Scientist: The target is a Nitrosomonas protein containing a lysozyme inhibitor LprI-like N-terminal domain: MQRTAYKYLLVFLFGSIGLSLSSLTYAQNPEMERYQAALIELKNTQKQLVEKLTDEDKENFITSQRHWNRFKNSDCLNLGVNPLYCLESRTKERIQHLKDFLKNLSTEKST

The starting binder is a nanobody: QVQLVESGGGLVQPGGSLRLSCAASGFFFDYLEMNWVRQPPGKGLEWVSGIGPGGDDKTYADSVEGRFTIIRDNDKKMVYLQMTSLKTEDTAVYYCARETMVVGGSFLDFEDVEGQGTQVTVSS

A model of the two together, with the target as the first chain:
Amino acid sequence: MQRTAYKYLLVFLFGSIGLSLSSLTYAQNPEMERYQAALIELKNTQKQLVEKLTDEDKENFITSQRHWNRFKNSDCLNLGVNPLYCLESRTKERIQHLKDFLKNLSTEKST
Amino acid sequence: QVQLVESGGGLVQPGGSLRLSCAASGFFFDYLEMNWVRQPPGKGLEWVSGIGPGGDDKTYADSVEGRFTIIRDNDKKMVYLQMTSLKTEDTAVYYCARETMVVGGSFLDFEDVEGQGTQVTVSS
């Protein structure tokens, strides 16, 4: 399988000359993969939360999520020394916050 | 300054194909989820497809899965929507949007849409 979008991680000359392109396509960015995995978990947590919210609380959640996401991106991408680590960490903190909120909704249901 | 410029729309017959493009500038495109959303005539925004920052996490609304393909090119700061087997219900203004959406597009509104969009009309 061939792709034209290979990254410049392919510029080390000795390896590139003697190696097939397939070995270079297995070079992955583990930091990007971890951030993407955190985003997927956040989306799943959001889905669980939305299924339990009233329409008004959904509107409040959308507003909160939009502001959080913009703040996370501004901090991590403008002020972060390690942007991908920052993005992953903030996303994991948000996931935990939403899971705690879900737990509180279940407690209110039982009263 | 943030800009999202959609293009590639047009008039097409049912069963036809179009490729939409979105050119992005003024923000950290590579780190953001990107989405296509659409507004059919007289209706609200509908989420169509999303793609994660790594380009591997692609998601689609049920109504377009199997017919539409989302692609991103981080080097060119572009997002594409390859549309095939077009139906009259696909008629809409199509926008690209940045940022994470709740699955299925339930919480997207016009405040997250930043471009002018591109019109797709599917008609005999």

Where do they meet?

Colleague: On the target's helices. Binder Phe28 and Tyr31 lie on a hydrophobic patch around target Leu77, and binder Pro53 and Gly54 sit by target Gln36. Acidic binder residues pair with target Lys43, Arg66 and Arg70. Every structure and effect here is computed, not measured. Numbering is sequential along each chain, not by an antibody scheme, and all mutations are in the binder.

Scientist: What does Y31A+D56A do?

Colleague: The mutant is predicted to bind more weakly, so the start remains the working design. Binder Tyr31 rests against target Leu77, Leu84 and Leu87, while binder Asp56 only grazes target Gln36. Losing the ring is the likelier cause, but the mutant cannot be placed reliably.

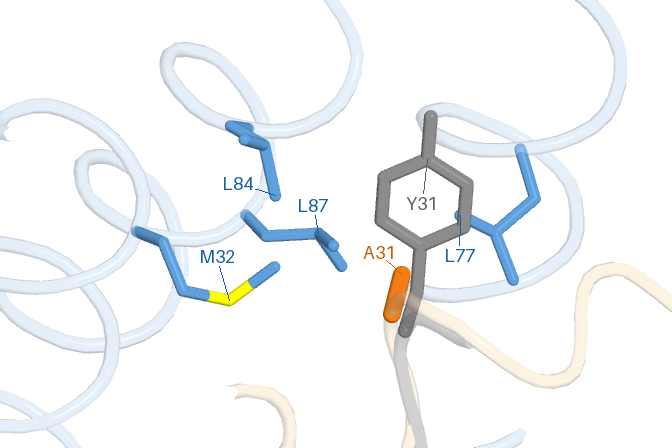
Y31A beside target Leu77, Leu84 and Leu87, with the old side chain gray, the new one orange and target residues blue. Dashes in these pictures mark polar contacts in a single prediction; some don't hold up in repeat predictions, and the text doesn't count them.

Scientist: And G54H?

Colleague: Predicted binding weakens, and the mutation is dropped. Binder Gly54 hydrogen-bonds to target Gln36 through its backbone. Histidine could in principle do the same, and its placement is too uncertain to explain the loss.

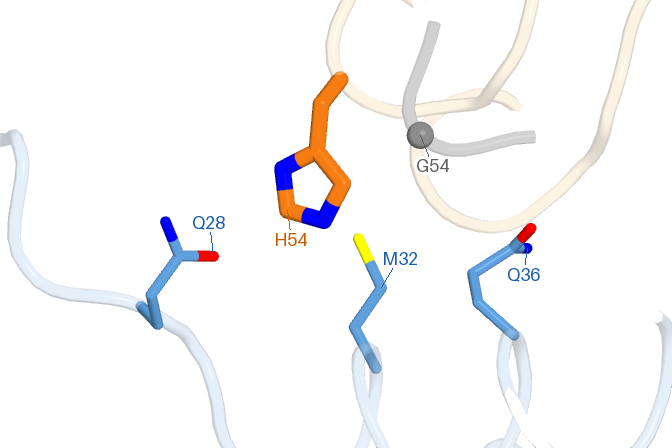
G54H near target Gln28, Met32 and Gln36.

Scientist: What about Y31F+G54S+D109L?

Colleague: This mutant is also expected to bind more weakly and is set aside. Leucine cannot form binder Asp109's salt bridge with target Arg66. Position 31 also loses a hydroxyl and 54 gains one, and without a dependable structure the effects cannot be separated.

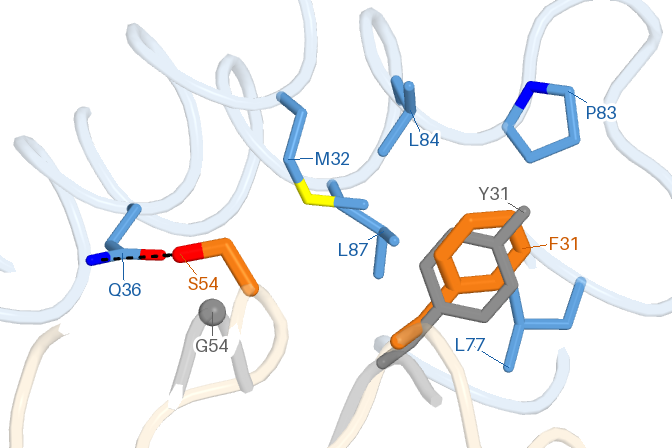
Y31F and G54S with target Gln36, Leu77, Leu84 and Leu87.

Scientist: How does Y31F+E33F fare?

Colleague: It is predicted to bind far more weakly, so neither mutation stays. Binder Glu33 touches target Leu39 and pairs with target Lys43. Phenylalanine has no charge to offer that lysine, a plausible cost, though the mutant's arrangement is unclear and Y31F may contribute.

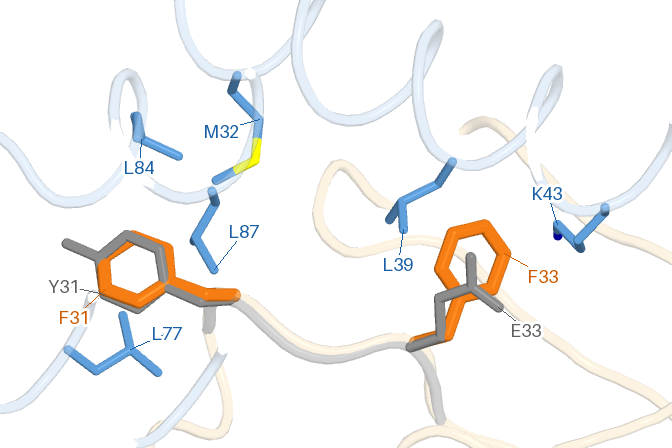
Y31F and E33F laid onto the earlier pose, with target Leu39, Lys43 and Leu77.

Scientist: What happens with V103I?

Colleague: Modelled binding is about the same, and valine stays. The side chain trades contact with target Lys43 for target Gln46 and Lys47, apparently an even exchange along one helix.

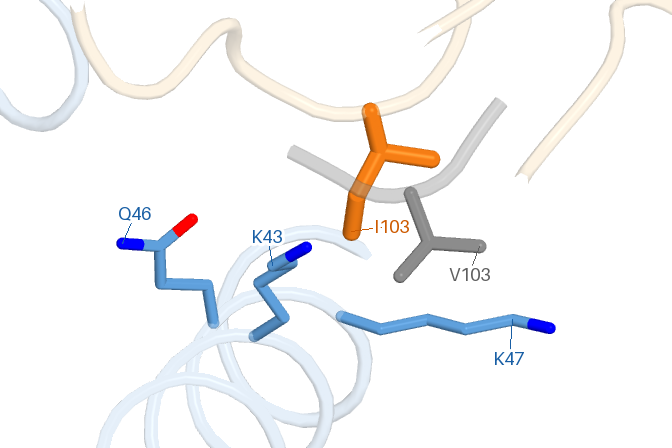
V103I beside target Lys43, Gln46 and Lys47.

Scientist: And G54K+D112L?

Colleague: The prediction is weaker binding, and the pair is discarded. Binder Asp112 forms salt bridges with target Arg66 and Arg70, which leucine cannot do, and lysine adds positive charge at 54. Either could matter, as no trustworthy pose emerges.

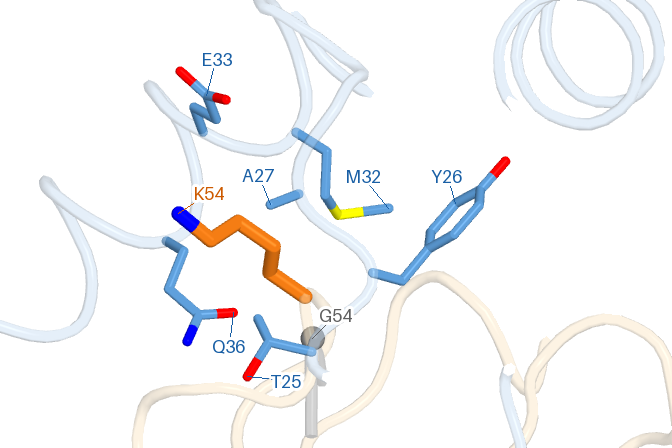
G54K near target Met32, Glu33 and Gln36.

Scientist: What does F107M do?

Colleague: It is predicted to bind more tightly and becomes the working design. Binder Phe107 lies against target Lys58 and Ile62, yet methionine makes no lasting contact. The nanobody shifts, bringing its Met101 onto target Phe61 and its Leu108 onto target Ile62. Meanwhile binder Glu33 leaves target Leu39, and binder Asp112 loses its bridge to target Arg66. The benefit seems indirect, with neighbors settling onto hydrophobic surface once the ring is gone.

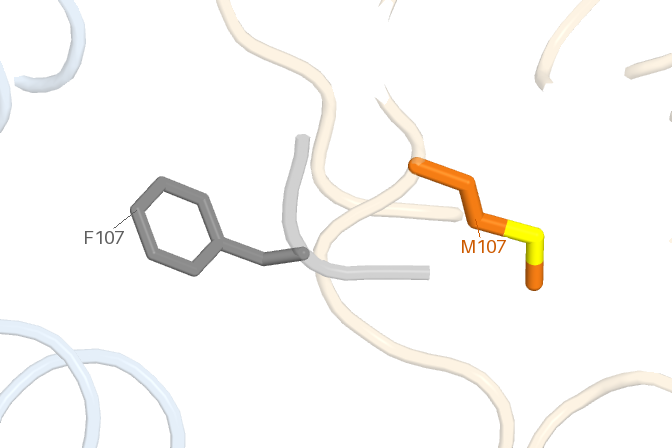
F107M, with the old binder laid onto the new pose.

Scientist: How about G52L+D109Y?

Colleague: Computed binding tightens, and both are carried forward. Binder Gly52 only brushes target Gln36, whereas leucine reaches target Ile40. Tyrosine at 109 gives up the salt bridge to target Arg66 but lies along that residue, Ile62 and Gln65. Binder Asp57 loses target Ile40 and Lys43. Broader packing seems to outweigh the lost charge pairs, though neither mutation can be credited alone.

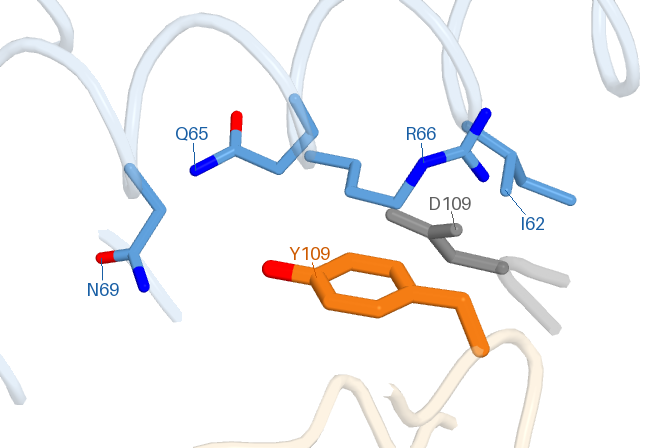
D109Y with target Ile62, Gln65 and Arg66.

Scientist: What comes of G54L+M101I+V102Y?

Colleague: Predicted binding hardly moves, so the working design stands. Binder Leu54 keeps the backbone bond and adds packing against target Met32, Glu33 and Gln36, and binder Tyr102 reaches target Lys47 and Val50. But position 101 exchanges target Gln46 and Phe61 for Arg66, and binder Glu99 loses its hydrogen bond to target Asn69. Gains and losses may cancel.

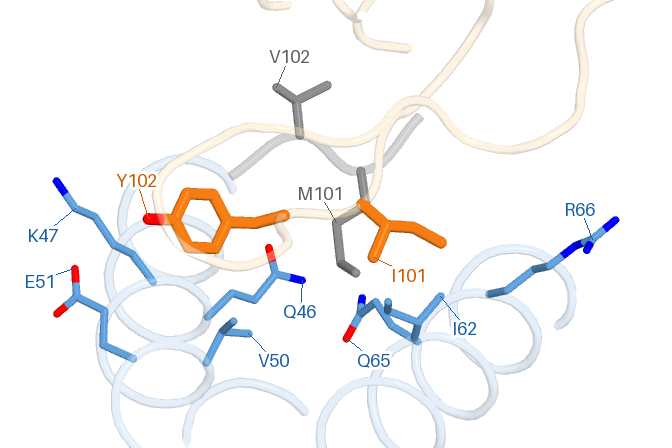
M101I and V102Y with target Lys47, Val50, Ile62 and Gln65.

Scientist: And V103I on this working design?

Colleague: Again there is no real change in expected binding, and it is not kept. Binder Val103 now touches target Lys47 and Val50. Isoleucine adds target Gln46, while binder Tyr109 slips off target Gln65.

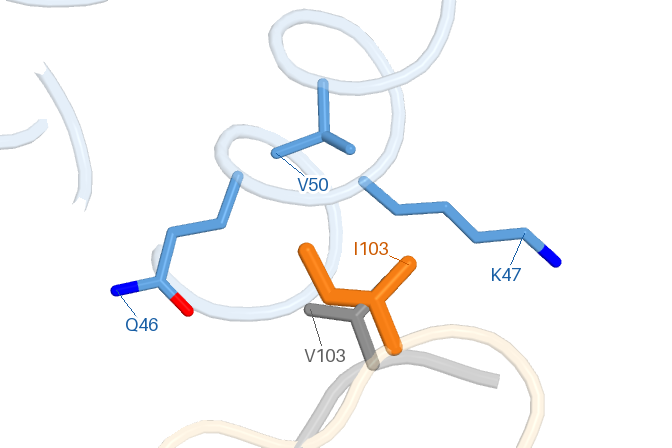
V103I beside target Gln46, Lys47 and Val50.

Scientist: What about Y31L?

Colleague: The mutant is modelled to bind more weakly, so tyrosine stays. Leucine retains target Leu77, Leu84 and Leu87 and gains a backbone hydrogen bond to target Tyr35, but loses target Pro83. This suggests that being hydrophobic is not enough here, and that tyrosine's size and shape matter.

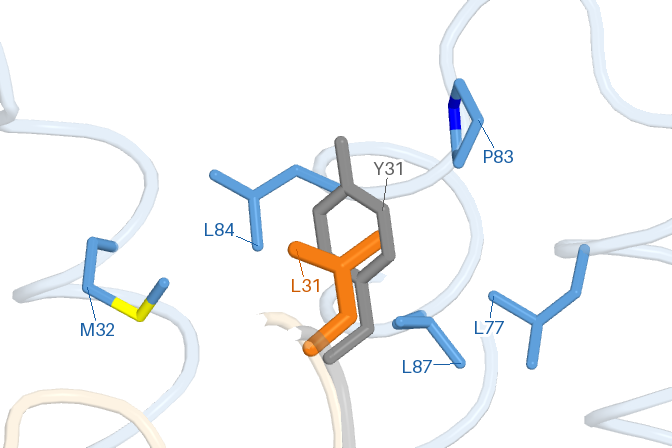
Y31L with target Leu77, Pro83, Leu84 and Leu87.

Scientist: How does P53V+G54M+Y109N do?

Colleague: It comes out about level in predicted binding and is not adopted. The pose shifts, with binder Val53 against target Met32 and Tyr35, and binder Met54 against target Met32, Glu33 and Gln36. Binder Asn109 scarcely reaches target Arg66, so packing gained at one end may offset the tyrosine lost at the other.

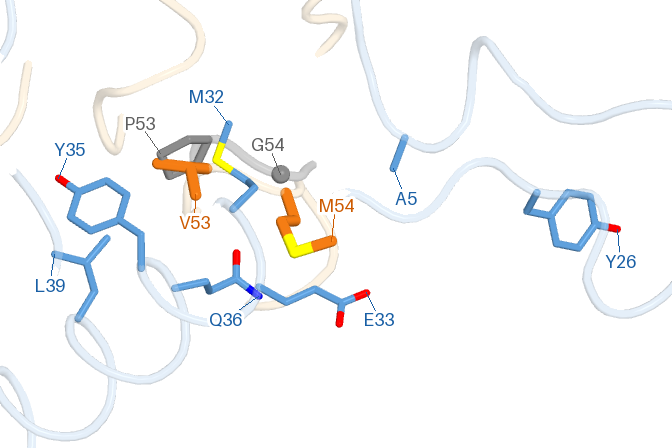
P53V and G54M near target Met32, Glu33, Tyr35 and Gln36.

Scientist: And E99S+V103F?

Colleague: Weaker binding is predicted, and both are dropped. Binder Glu99 hydrogen-bonds to target Asn69 and Asn73, while the shorter serine reaches only Asn69. Phenylalanine at 103 keeps target Val50 but loses Lys47. Either loss could be responsible.

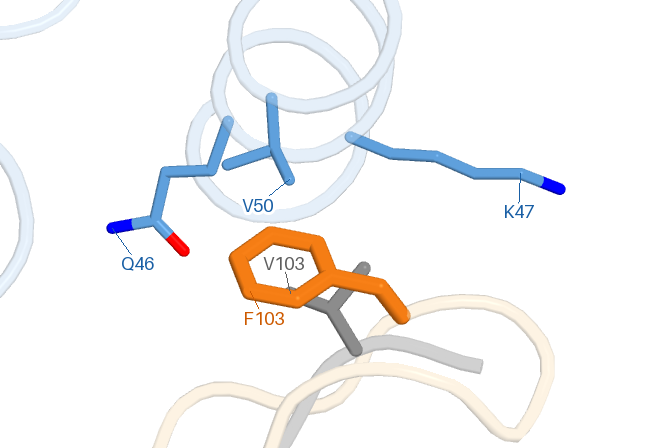
V103F beside target Gln46, Lys47 and Val50.

Scientist: What does L32F+G54L+D56R do?

Colleague: This mutant is expected to bind more tightly and becomes the working design. Binder Phe32 settles against target Asn73 and Leu77, which leucine only skims. Binder Leu54 covers target Met32, Glu33 and Gln36, keeping its backbone bond. Binder Arg56 replaces a nearly idle aspartate and forms a salt bridge with target Glu33, and binder Asp57 gains a hydrogen bond to target Gln36. Fuller packing and complementary charge plausibly help, in unknown shares.

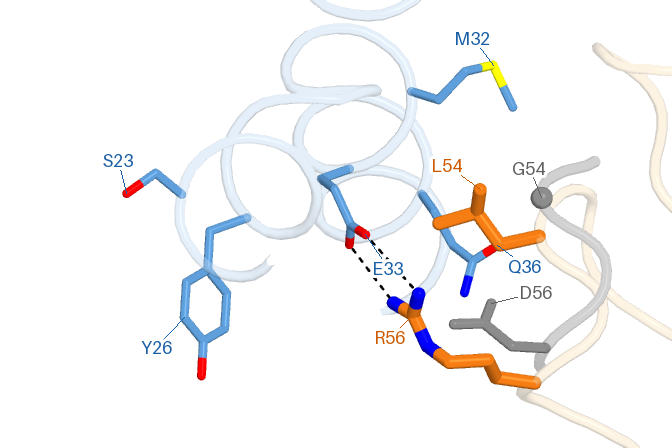
G54L and D56R with target Met32, Glu33 and Gln36.

Scientist: What about L52G+M101F+V103G?

Colleague: Predicted binding is far weaker, so the working design is unchanged. The glycines give up binder Leu52's packing against target Gln36, Ile40 and Lys43, and binder Val103's against target Lys47 and Val50. Binder Met101 fits among target Gln46, Phe61, Ile62 and Gln65, whereas phenylalanine makes only a backbone bond to Gln46. The pose shifts, probably because several supports go at once.

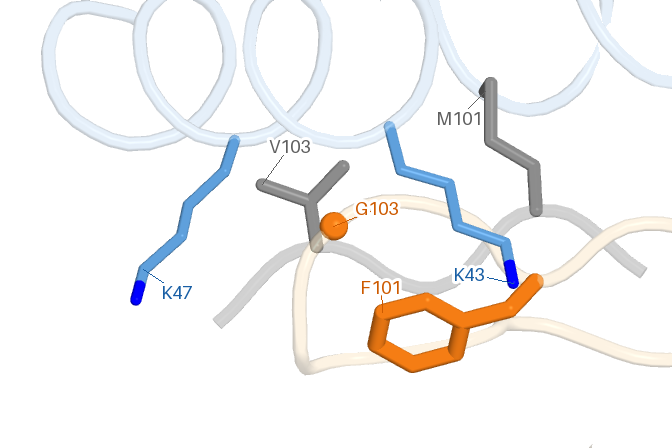
M101F and V103G near target Lys43 and Lys47, with the old binder laid onto the new pose.

Scientist: And Y109F?

Colleague: It makes little difference to computed binding, and tyrosine is retained. Phenylalanine still lies against target Ile62 and Arg66 and adds Gln65, suggesting that the ring does the work and the hydroxyl is dispensable.

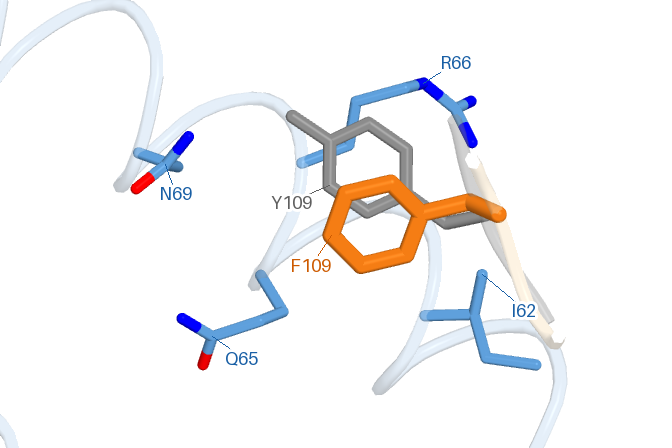
Y109F with target Ile62, Gln65 and Arg66.

Scientist: How does Y31D+D57S+L108F fare?

Colleague: It is predicted to bind far more weakly and is left behind. Aspartate would put a charge where binder Tyr31 meets target Met32 and the leucine patch, which is probably costly. Binder Asp57's bond to target Gln36 and binder Leu108's fit against target Val50 and Ile62 are also at stake, and the mutant's position is too uncertain to say more.

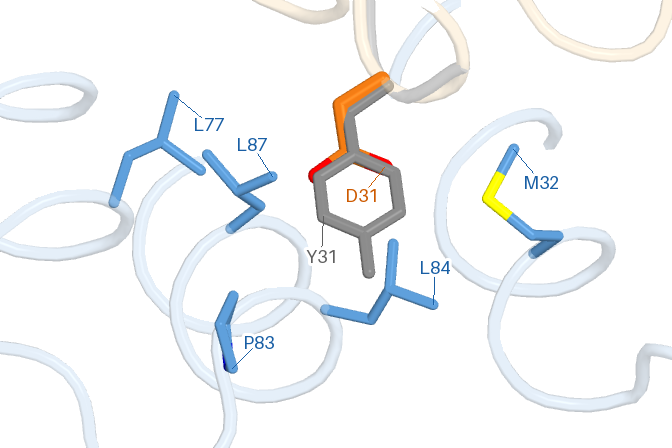
Y31D laid onto the earlier pose, with target Met32, Leu77, Leu84 and Leu87.

Scientist: What happens with E33Y+V103E?

Colleague: Modelled binding weakens, so neither is kept. Binder Glu33's salt bridge to target Lys43 disappears, and tyrosine finds no stable partner. Glutamate at 103 touches target Val50 but loses Lys47 instead of pairing with it, so a nearby opposite charge does not guarantee a salt bridge.

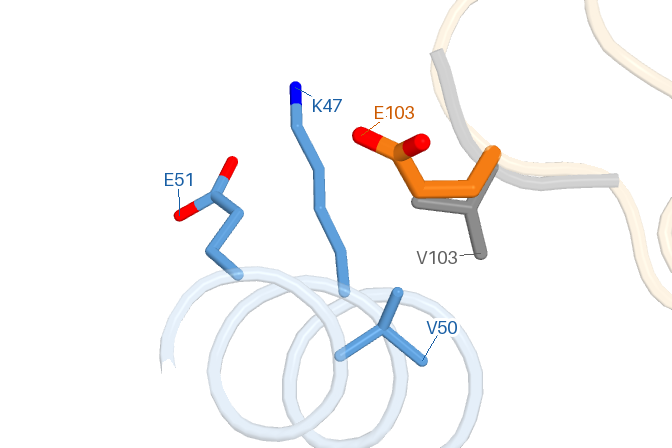
V103E near target Lys47, Val50 and Glu51.

Scientist: And L54H+M101W+V103I?

Colleague: Much weaker binding is predicted, and the mutant is not taken up. Binder His54 keeps leucine's contacts and adds a hydrogen bond to target Glu33, and binder Ile103 keeps valine's. Tryptophan at 101 loses target Gln46 and Phe61, perhaps fitting less well than flexible methionine. The contacts do not fully explain so large a drop.

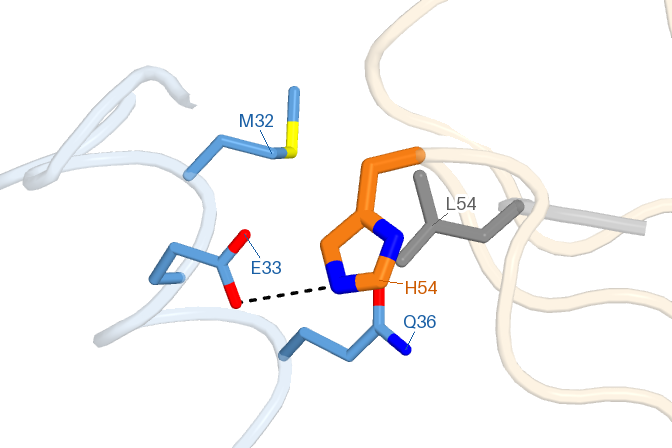
L54H with target Met32, Glu33 and Gln36.

Scientist: Which design is best overall?

Colleague: The one carrying L32F+G52L+G54L+D56R+F107M+D109Y: QVQLVESGGGLVQPGGSLRLSCAASGFFFDYFEMNWVRQPPGKGLEWVSGILPLGRDKTYADSVEGRFTIIRDNDKKMVYLQMTSLKTEDTAVYYCARETMVVGGSMLYFEDVEGQGTQVTVSS

It is predicted to bind far more tightly than the start, with moderate confidence in the modelled interface.

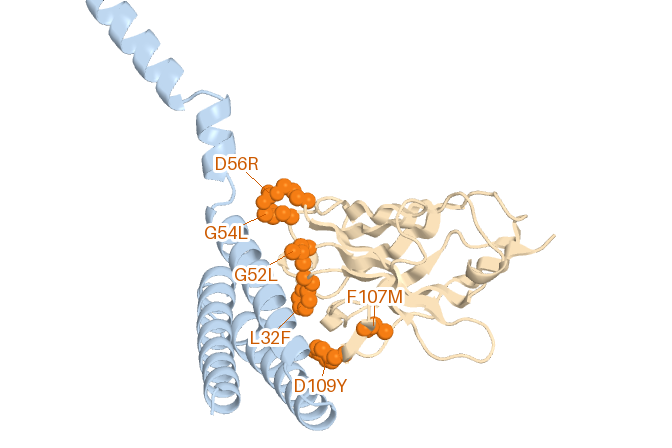
The final complex, target pale blue and binder pale orange, with side chains that differ from the start as orange spheres.

Scientist: So what does this target want from a binder?

Colleague: The predictions favor broad hydrophobic packing across its helices. That means aromatic rings at binder 28, 31 and 32 around target Leu77, especially tyrosine at 31, and leucines at 52 and 54 along the helix bearing target Met32, Gln36 and Ile40. They also favor flexible methionine at 101 by target Phe61, valine or isoleucine at 103 by target Val50, and binder Leu108 and a ring at 109 by target Ile62.

The favored polar pairs are binder Glu33 with target Lys43, binder Arg56 with target Glu33, binder Glu111 with target Arg70, and binder Glu99 with target Asn69 and Asn73.

The predictions argue against phenylalanine at binder 107, a smaller or charged residue at 31, histidine at 54, aromatics at 33 or 101, and stripping 52 and 103 to glycine. Many of these preferences rest on combined mutations or on contacts alone, so they are less certain than the single changes.